# Reading the interface between a minibinder and a PadR regulator

The target is a PadR family transcriptional regulator from Thermococcaceae, possibly one domain of it: MEELSPALVVLLFLEDFARENPSIRKGAKYFEWQKRYDGYDVAYSIVGATLAELIHEGYIELESKKKLFRKSIIFTRKRLIPKKYGILGRGLNSISEYTPTPLHSALFLVFPVSRFPAAFLGTYIIEKELKDEEPEKLRSNPEVVKYKEKLKALLEEFKEGNPELWSGIKKEIDKACQLVRGKQGYTLYSPLDMLEEKKK

The starting binder is a helical protein of 74 residues: MTLKQEIDKLQRQMLKFIDRELPDNEEAQKLKKEIEALRKDIKGGMPAEEALKKFFKIKLKFADIVDKHLEENQ

Modelled complex:
């Protein structure tokens, strides 16, 4: 059976990974349905679950480094990341093996650029990974549910065992998003727009 | 650090990766030329929105080339 990526599984089960946003528009498309949840929680959970599994399986390392008056999270890829980790995880293969890189820079390389990271990231993953699959069918599949429970437990165990690292990861995600937020009016382009332009 | 500066930093990393890991890959050498041209255009005053759009296309091509190369070489 083909394995689903951690990112796609988080998106399929957002009720397990993100706080609800009470401002939910009725009748929204699947993408806008994803706005039902806190956008930062969604982004943190998508990225966090991917990183936690990659660490657990030995593909990457994250290290908290204190340099003078600031802290940073350093990403190191140890092994080739397999297709299972989806478009987000595989994008990290673009960082050279054993080349320490600030996590926000690594995420900026693979992270879709947007002021609204949850919606943009979710749309990108849905377009590239879900394709024609029905979300409700996947959500009711026992093997998918079993993997989701393992992933949820893995992420929570990571957070509990590494609270300072987890806090740093969230800050690095915010830094990656801030590169785009400071360019008001420049966040209107999405991977979907770029993909449609490419089809021309 | 600005958006253009971050893009340039990542482009330098891509160039290093290509030189180190993909020296004989024809698609990567073509992409290297595209990267160098974009770097020149950004230094020449390209608007940040256009730079971001073109950089995203480059990183999609780069990811595809890396995936293909790694599958071929196991």

The target site includes a hydrophobic stretch, Phe108 to Val113, and a more polar region running from Arg90 through Asn93 and Ser94 into a loop that carries Ser96 and Thr101. All structures and binding outcomes here are computed predictions, not measurements.

Each variant is built on the current lead, the best design so far, and compared with it. The first lead is the starting binder, which has no reliable placement on the target, so its contacts are unknown.

## 1. p.Lys53Arg

Problem: Does it matter whether lysine or arginine supplies the positive charge at position 53, in binder helix 3?

Solution: The variant ranks about the same and is set aside. Its placement remains uncertain, so no contacts explain the result.

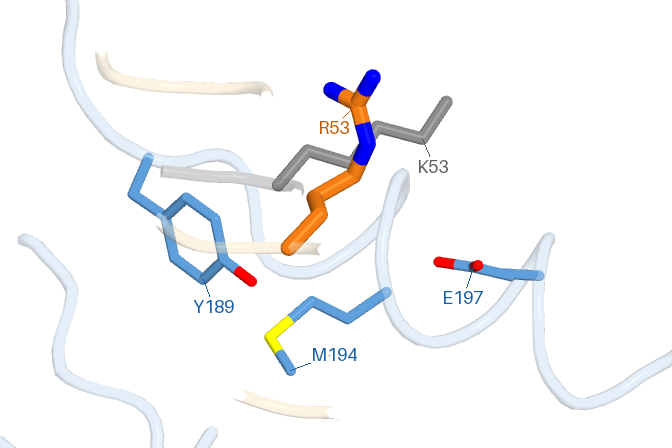
Binder swap p.Lys53Arg, with the old side chain gray, the new one orange, and target Tyr189, Met194 and Glu197 blue. The close-ups each come from a single predicted structure, whose polar contacts are dashed; a bond that most other predictions lack is treated as absent in the text.

## 2. p.Lys57Tyr

Problem: What happens when an aromatic tyrosine replaces Lys57 in binder helix 3?

Solution: Predicted binding is essentially unchanged, and the lead stays. The tyrosine hydrogen-bonds to the backbone of target Met194, with no evident benefit.

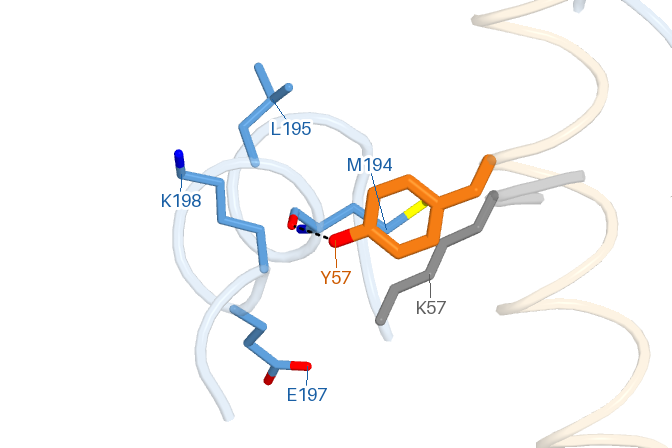
Binder swap p.Lys57Tyr beside target Met194, Leu195, Glu197 and Lys198.

## 3. p.Leu10Met, p.Gln11Leu and p.Asp67Ser

Problem: Binder helix 1 takes methionine at 10 and leucine at 11, while helix 3 trades acidic Asp67 for a small serine. How does the combination fare?

Solution: It is predicted to impair binding and is dropped. No dependable model of the complex shows why.

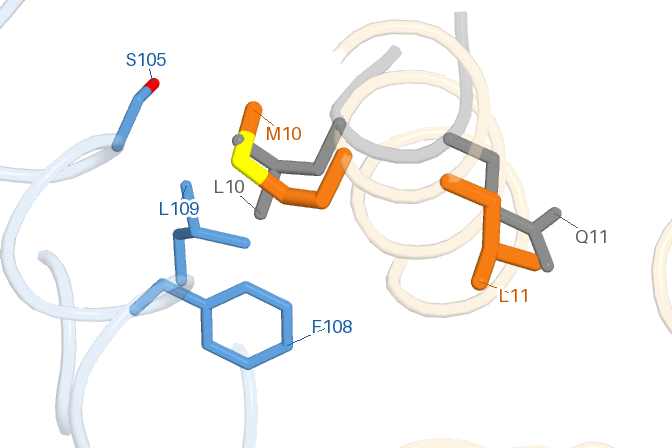
Binder swaps p.Leu10Met and p.Gln11Leu with target Ser105, Phe108 and Leu109.

## 4. p.Glu49Ile, p.Phe56Val and p.Lys57Tyr

Problem: What if binder helix 3 exchanges two charged residues for isoleucine and tyrosine, and Phe56 shrinks to valine?

Solution: Together the swaps are predicted to be harmless but bring no gain, so none is kept. The binder still lacks a settled position.

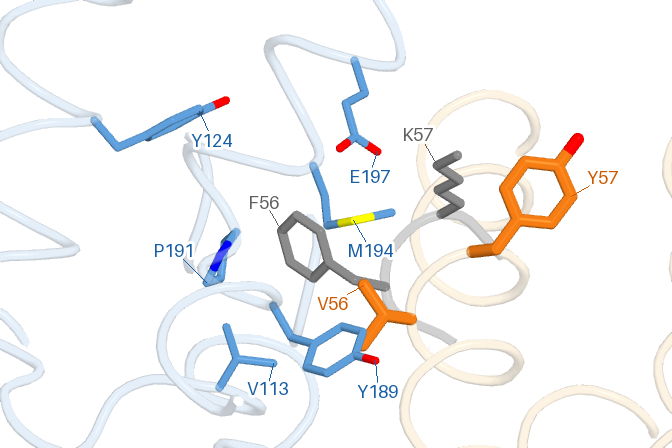
Binder swaps p.Phe56Val and p.Lys57Tyr with target Val113, Tyr124, Tyr189 and Met194.

## 5. p.Phe55Leu

Problem: Leucine keeps position 55 of binder helix 3 hydrophobic but removes its ring. Does that matter?

Solution: The ranking hardly moves, and Phe55 stays. The leucine finds no consistent partner on the target.

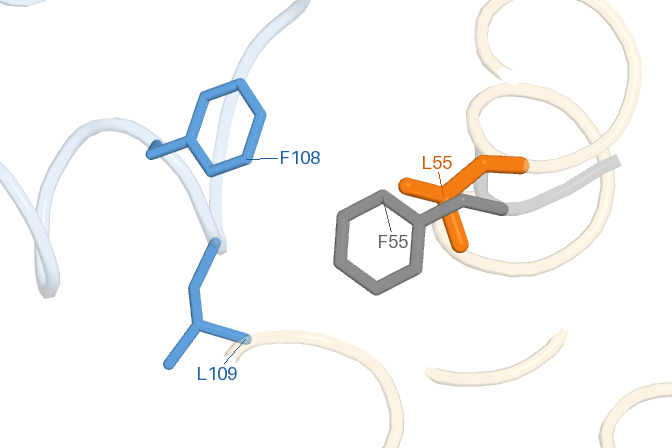
Binder swap p.Phe55Leu with target Phe108 and Leu109.

## 6. p.Glu6Asp, p.Arg20Val and p.Leu70Ala

Problem: What follows from shortening binder Glu6 and Arg20 in helix 1, along with Leu70 in helix 3?

Solution: Predicted binding is weaker, and the lead is retained. With an uncertain placement and simultaneous swaps, the cause cannot be assigned.

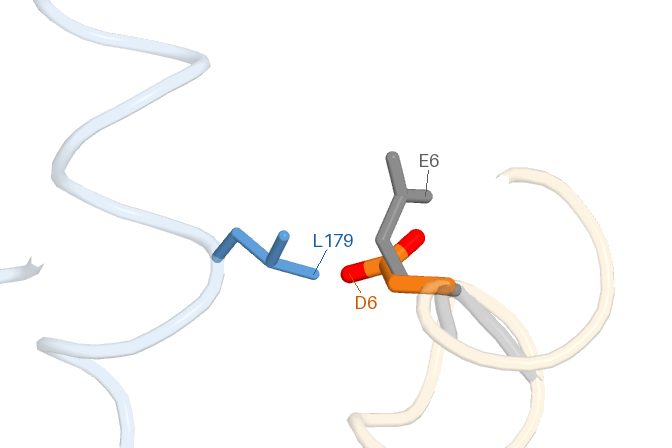
Binder swap p.Glu6Asp near target Leu179, with the earlier binder superimposed on the variant's model.

## 7. p.Leu10Met

Problem: What does a flexible methionine at position 10 of binder helix 1 do on its own?

Solution: This variant ranks level with the lead and is not kept. Its placement is unresolved, but the tie suggests that methionine alone does not account for the loss in variant 3.

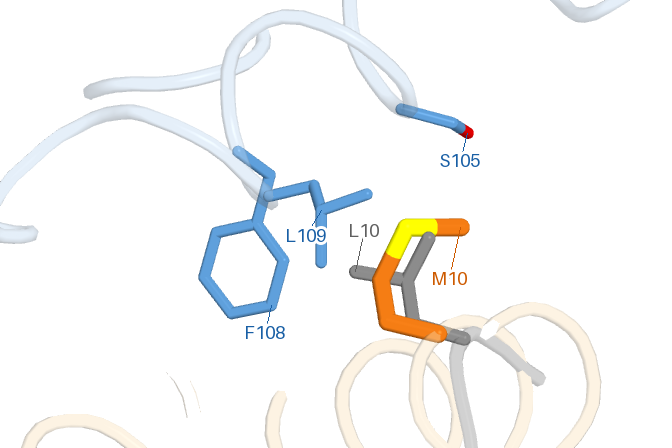
Binder swap p.Leu10Met with target Ser105, Phe108 and Leu109.

## 8. p.Phe17Gln

Problem: Binder helix 1 exchanges aromatic Phe17 for a polar amide. Which way does the prediction go?

Solution: The swap is predicted to improve binding, making this the current lead. Binder Gln17 hydrogen-bonds to the backbone of target Asn93 and rests against target Ser96. This polar region probably suits an amide better than a ring that cannot make such a bond.

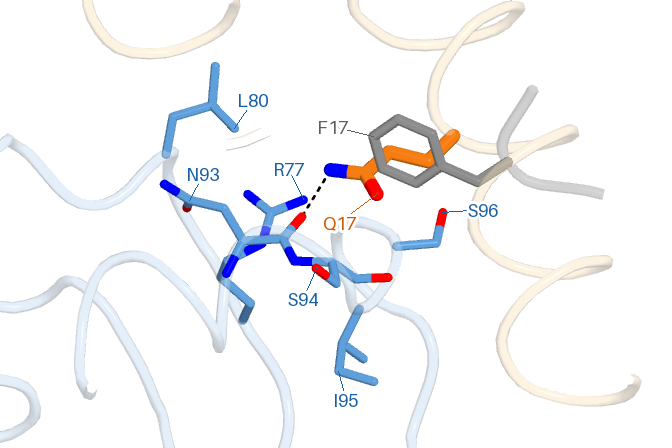
Binder swap p.Phe17Gln with target Arg77, Leu80 and Asn93 through Ser96.

## 9. p.Lys53Thr

Problem: In the current lead, Lys53 of binder helix 3 forms a salt bridge with target Asp193. What happens with a short, neutral threonine?

Solution: Predicted binding holds steady, and the lysine stays. Threonine only grazes target Tyr189 and Met194, and the binder's N-terminal end loses contacts with target Lys183 and Gln184. The salt bridge appears to contribute little.

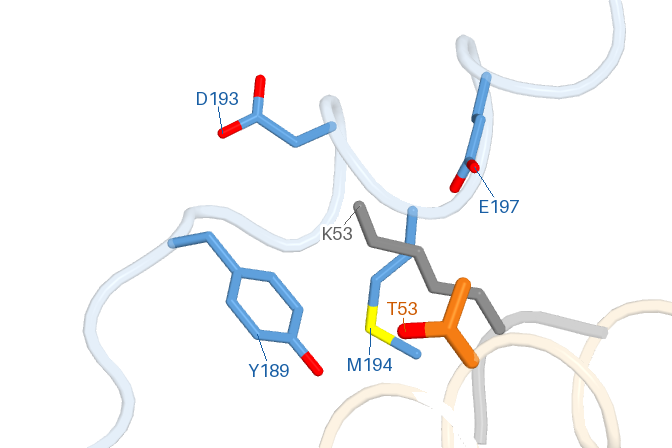
Binder swap p.Lys53Thr with target Tyr189, Asp193, Met194 and Glu197.

## 10. p.Arg20Met, p.Phe56Arg and p.Phe62Leu

Problem: Binder Arg20, in helix 1, hydrogen-bonds to target Ser96. In binder helix 3, Phe56 lies against target Tyr124 and Met194, and Phe62 against target Asn93 and Ser94. What does replacing all three do?

Solution: The variant ranks lower and is discarded. It no longer has a reliable placement. Losing a hydrogen bond, removing rings or putting a charge on a hydrophobic surface could each contribute.

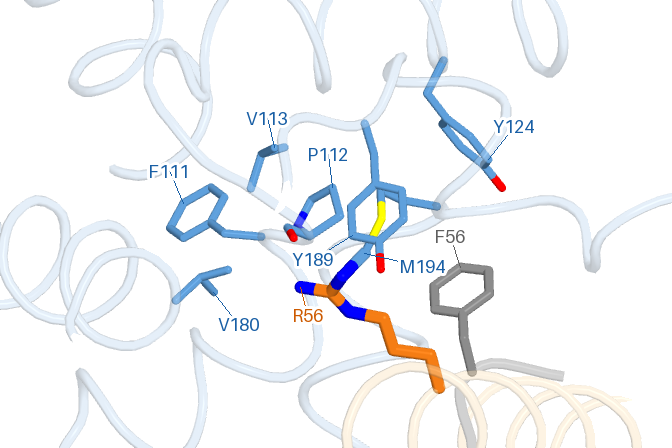
Binder swap p.Phe56Arg with target Phe111, Pro112, Val113, Tyr124 and Met194.

## 11. p.Asp67Asn

Problem: Asp67, in binder helix 3, touches target Lys83 and forms a salt bridge with target Arg90. How does its neutral counterpart compare?

Solution: Predicted binding is far stronger, and this becomes the current lead. Binder Asn67 packs against target Arg90 and hydrogen-bonds to its backbone and to target Asn93. The binder shifts: its Gln13 reaches target Thr99 and Thr101, and its Leu3 moves from target Gln184 to Leu179. Hydrogen bonds from binder Met1 to target Lys183 and from binder Gln17 to target Asn93 are lost.

An amide can both donate and accept hydrogen bonds, which may favor this seating. Serine also removes the charge in lower-ranked variant 3, though other swaps and a different lead cloud that comparison.

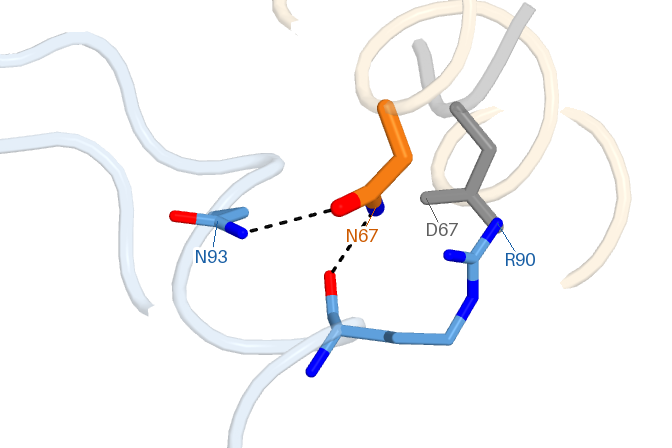
Binder swap p.Asp67Asn near target Arg90 and Asn93, with the earlier binder superimposed on the variant's model.

## 12. p.Gln17Arg

Problem: Gln17 of binder helix 1 now hydrogen-bonds to the backbone of target Ser94 and touches target Ser96. What does a longer, positive side chain do here?

Solution: It ranks far lower, so glutamine stays. Arginine hydrogen-bonds to both serines but sits close to target Arg77, while binder Gln13 and Arg20 lose contacts with the target's Thr99 to Thr101 segment. Repulsion between like charges plausibly unsettles this region.

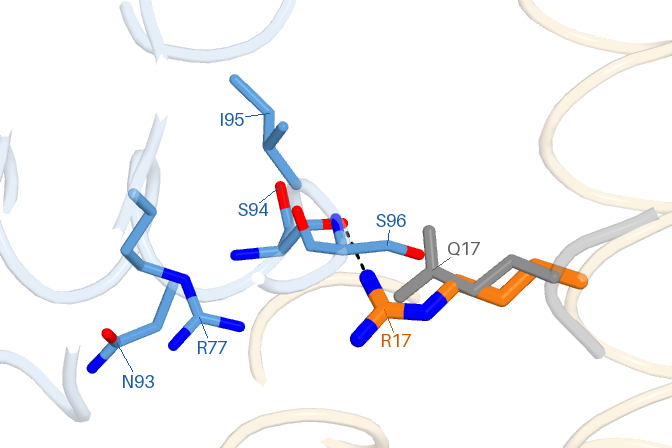
Binder swap p.Gln17Arg with target Arg77 and Asn93 through Ser96.

## 13. p.Lys9Tyr, p.Phe56Gln and p.Leu60Phe

Problem: Binder Lys9, in helix 1, hydrogen-bonds to target Ser105. In binder helix 3, Phe56 touches target Pro112 and Met194, and Leu60 touches target Lys198. What if 9 and 60 gain rings while 56 becomes an amide?

Solution: The set is predicted to be helpful, and all three swaps enter the lead. Binder Tyr9 lies against target Pro102, and binder Phe60 against target Pro112. Binder Gln56 packs against target Pro112 and Val113, hydrogen-bonding to the latter's backbone. Elsewhere, binder Phe55 gains target Leu109, while binder Leu52 leaves target Tyr189.

Aromatic rings often pair well with proline, and the backbone bond may help too, but no single swap can take the credit.

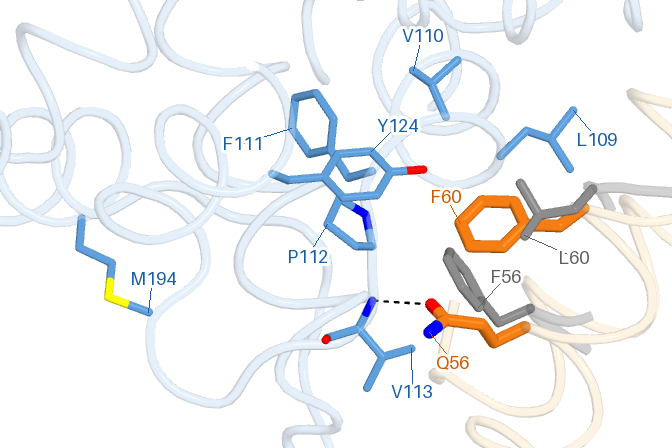
Binder swaps p.Phe56Gln and p.Leu60Phe with target Leu109 through Val113, Tyr124 and Met194.

## 14. p.Phe55Tyr

Problem: Phe55 of binder helix 3 sits against target Phe108 and Leu109. What difference does one added hydroxyl make?

Solution: It is predicted to be very harmful and is rejected. Tyrosine keeps target Phe108 but loses Leu109, and binder Gln13 and Gln56 lose their hydrogen bonds to the target. New contacts from binder Glu49 and Lys59 do not compensate. The hydroxyl probably fits poorly against this nonpolar patch, whereas leucine, tolerated in the poorly placed starting binder, adds no polar group.

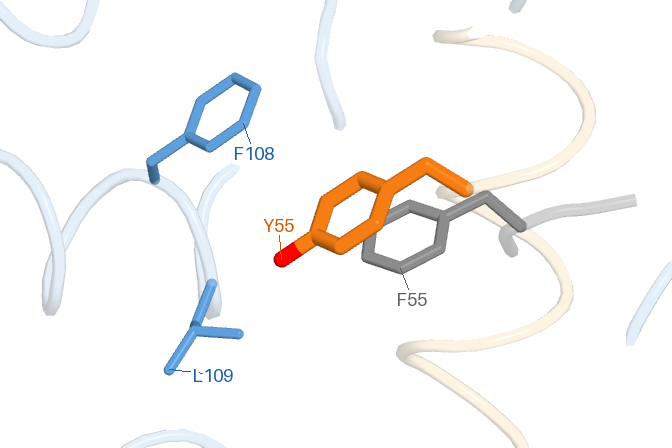
Binder swap p.Phe55Tyr with target Phe108 and Leu109.

## 15. p.Glu6Tyr

Problem: Glu6 of binder helix 1 hydrogen-bonds to target Ser105 and touches target Phe108 and Leu179. How does tyrosine compare?

Solution: Predicted binding is about the same, and the lead stands. Tyrosine keeps those partners, hydrogen-bonds to target His104 and reaches target Met194. However, binder Leu3 loses target Phe108 and Leu179, and binder Tyr9 loses target Pro102, so gains and losses may cancel.

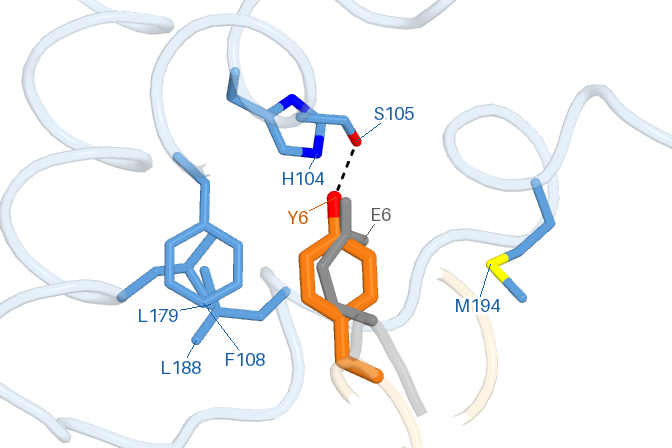
Binder swap p.Glu6Tyr with target His104, Ser105, Phe108, Leu179 and Met194.

## What this target wants

The best design is variant 13, which carries p.Lys9Tyr, p.Phe17Gln, p.Phe56Gln, p.Leu60Phe and p.Asp67Asn. It ranks far higher than the start and has a confidently predicted interface.

Its sequence is: MTLKQEIDYLQRQMLKQIDRELPDNEEAQKLKKEIEALRKDIKGGMPAEEALKKFQKIKFKFADIVNKHLEENQ

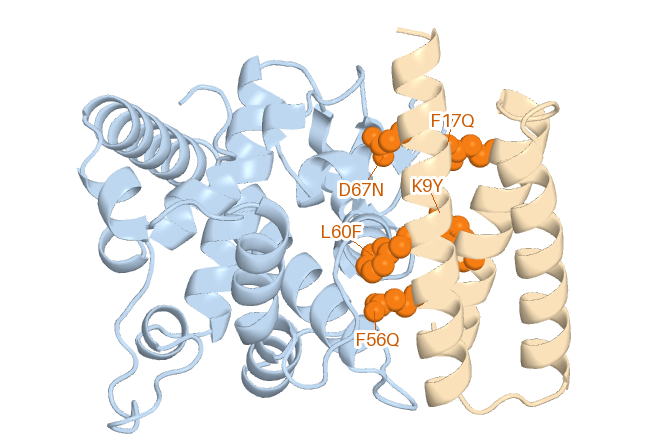
The final complex, with the target pale blue, the binder pale orange and side chains that differ from the start as orange spheres.

The predictions favor a nonpolar face around target Phe108 and Leu109, supplied by binder Leu3, Ile7, Leu10, Leu52 and Phe55. Beside it, binder Gln56 and Lys59 hydrogen-bond to the target backbone, and rings at 9 and 60 cover target prolines, although the swaps at 9, 56 and 60 are supported only as a group.

In the polar region, the predictions favor neutral amides: binder Gln17 beside target Ser94 and Ser96, and binder Asn67 beside target Arg90 and Asn93. Each is backed by a single swap. The clearest things to avoid are a positive charge at binder position 17, near target Arg77, and a hydroxyl on the ring at binder position 55. Extra contacts at one position bring no predicted gain here when others nearby are lost, so judge each swap across the whole interface.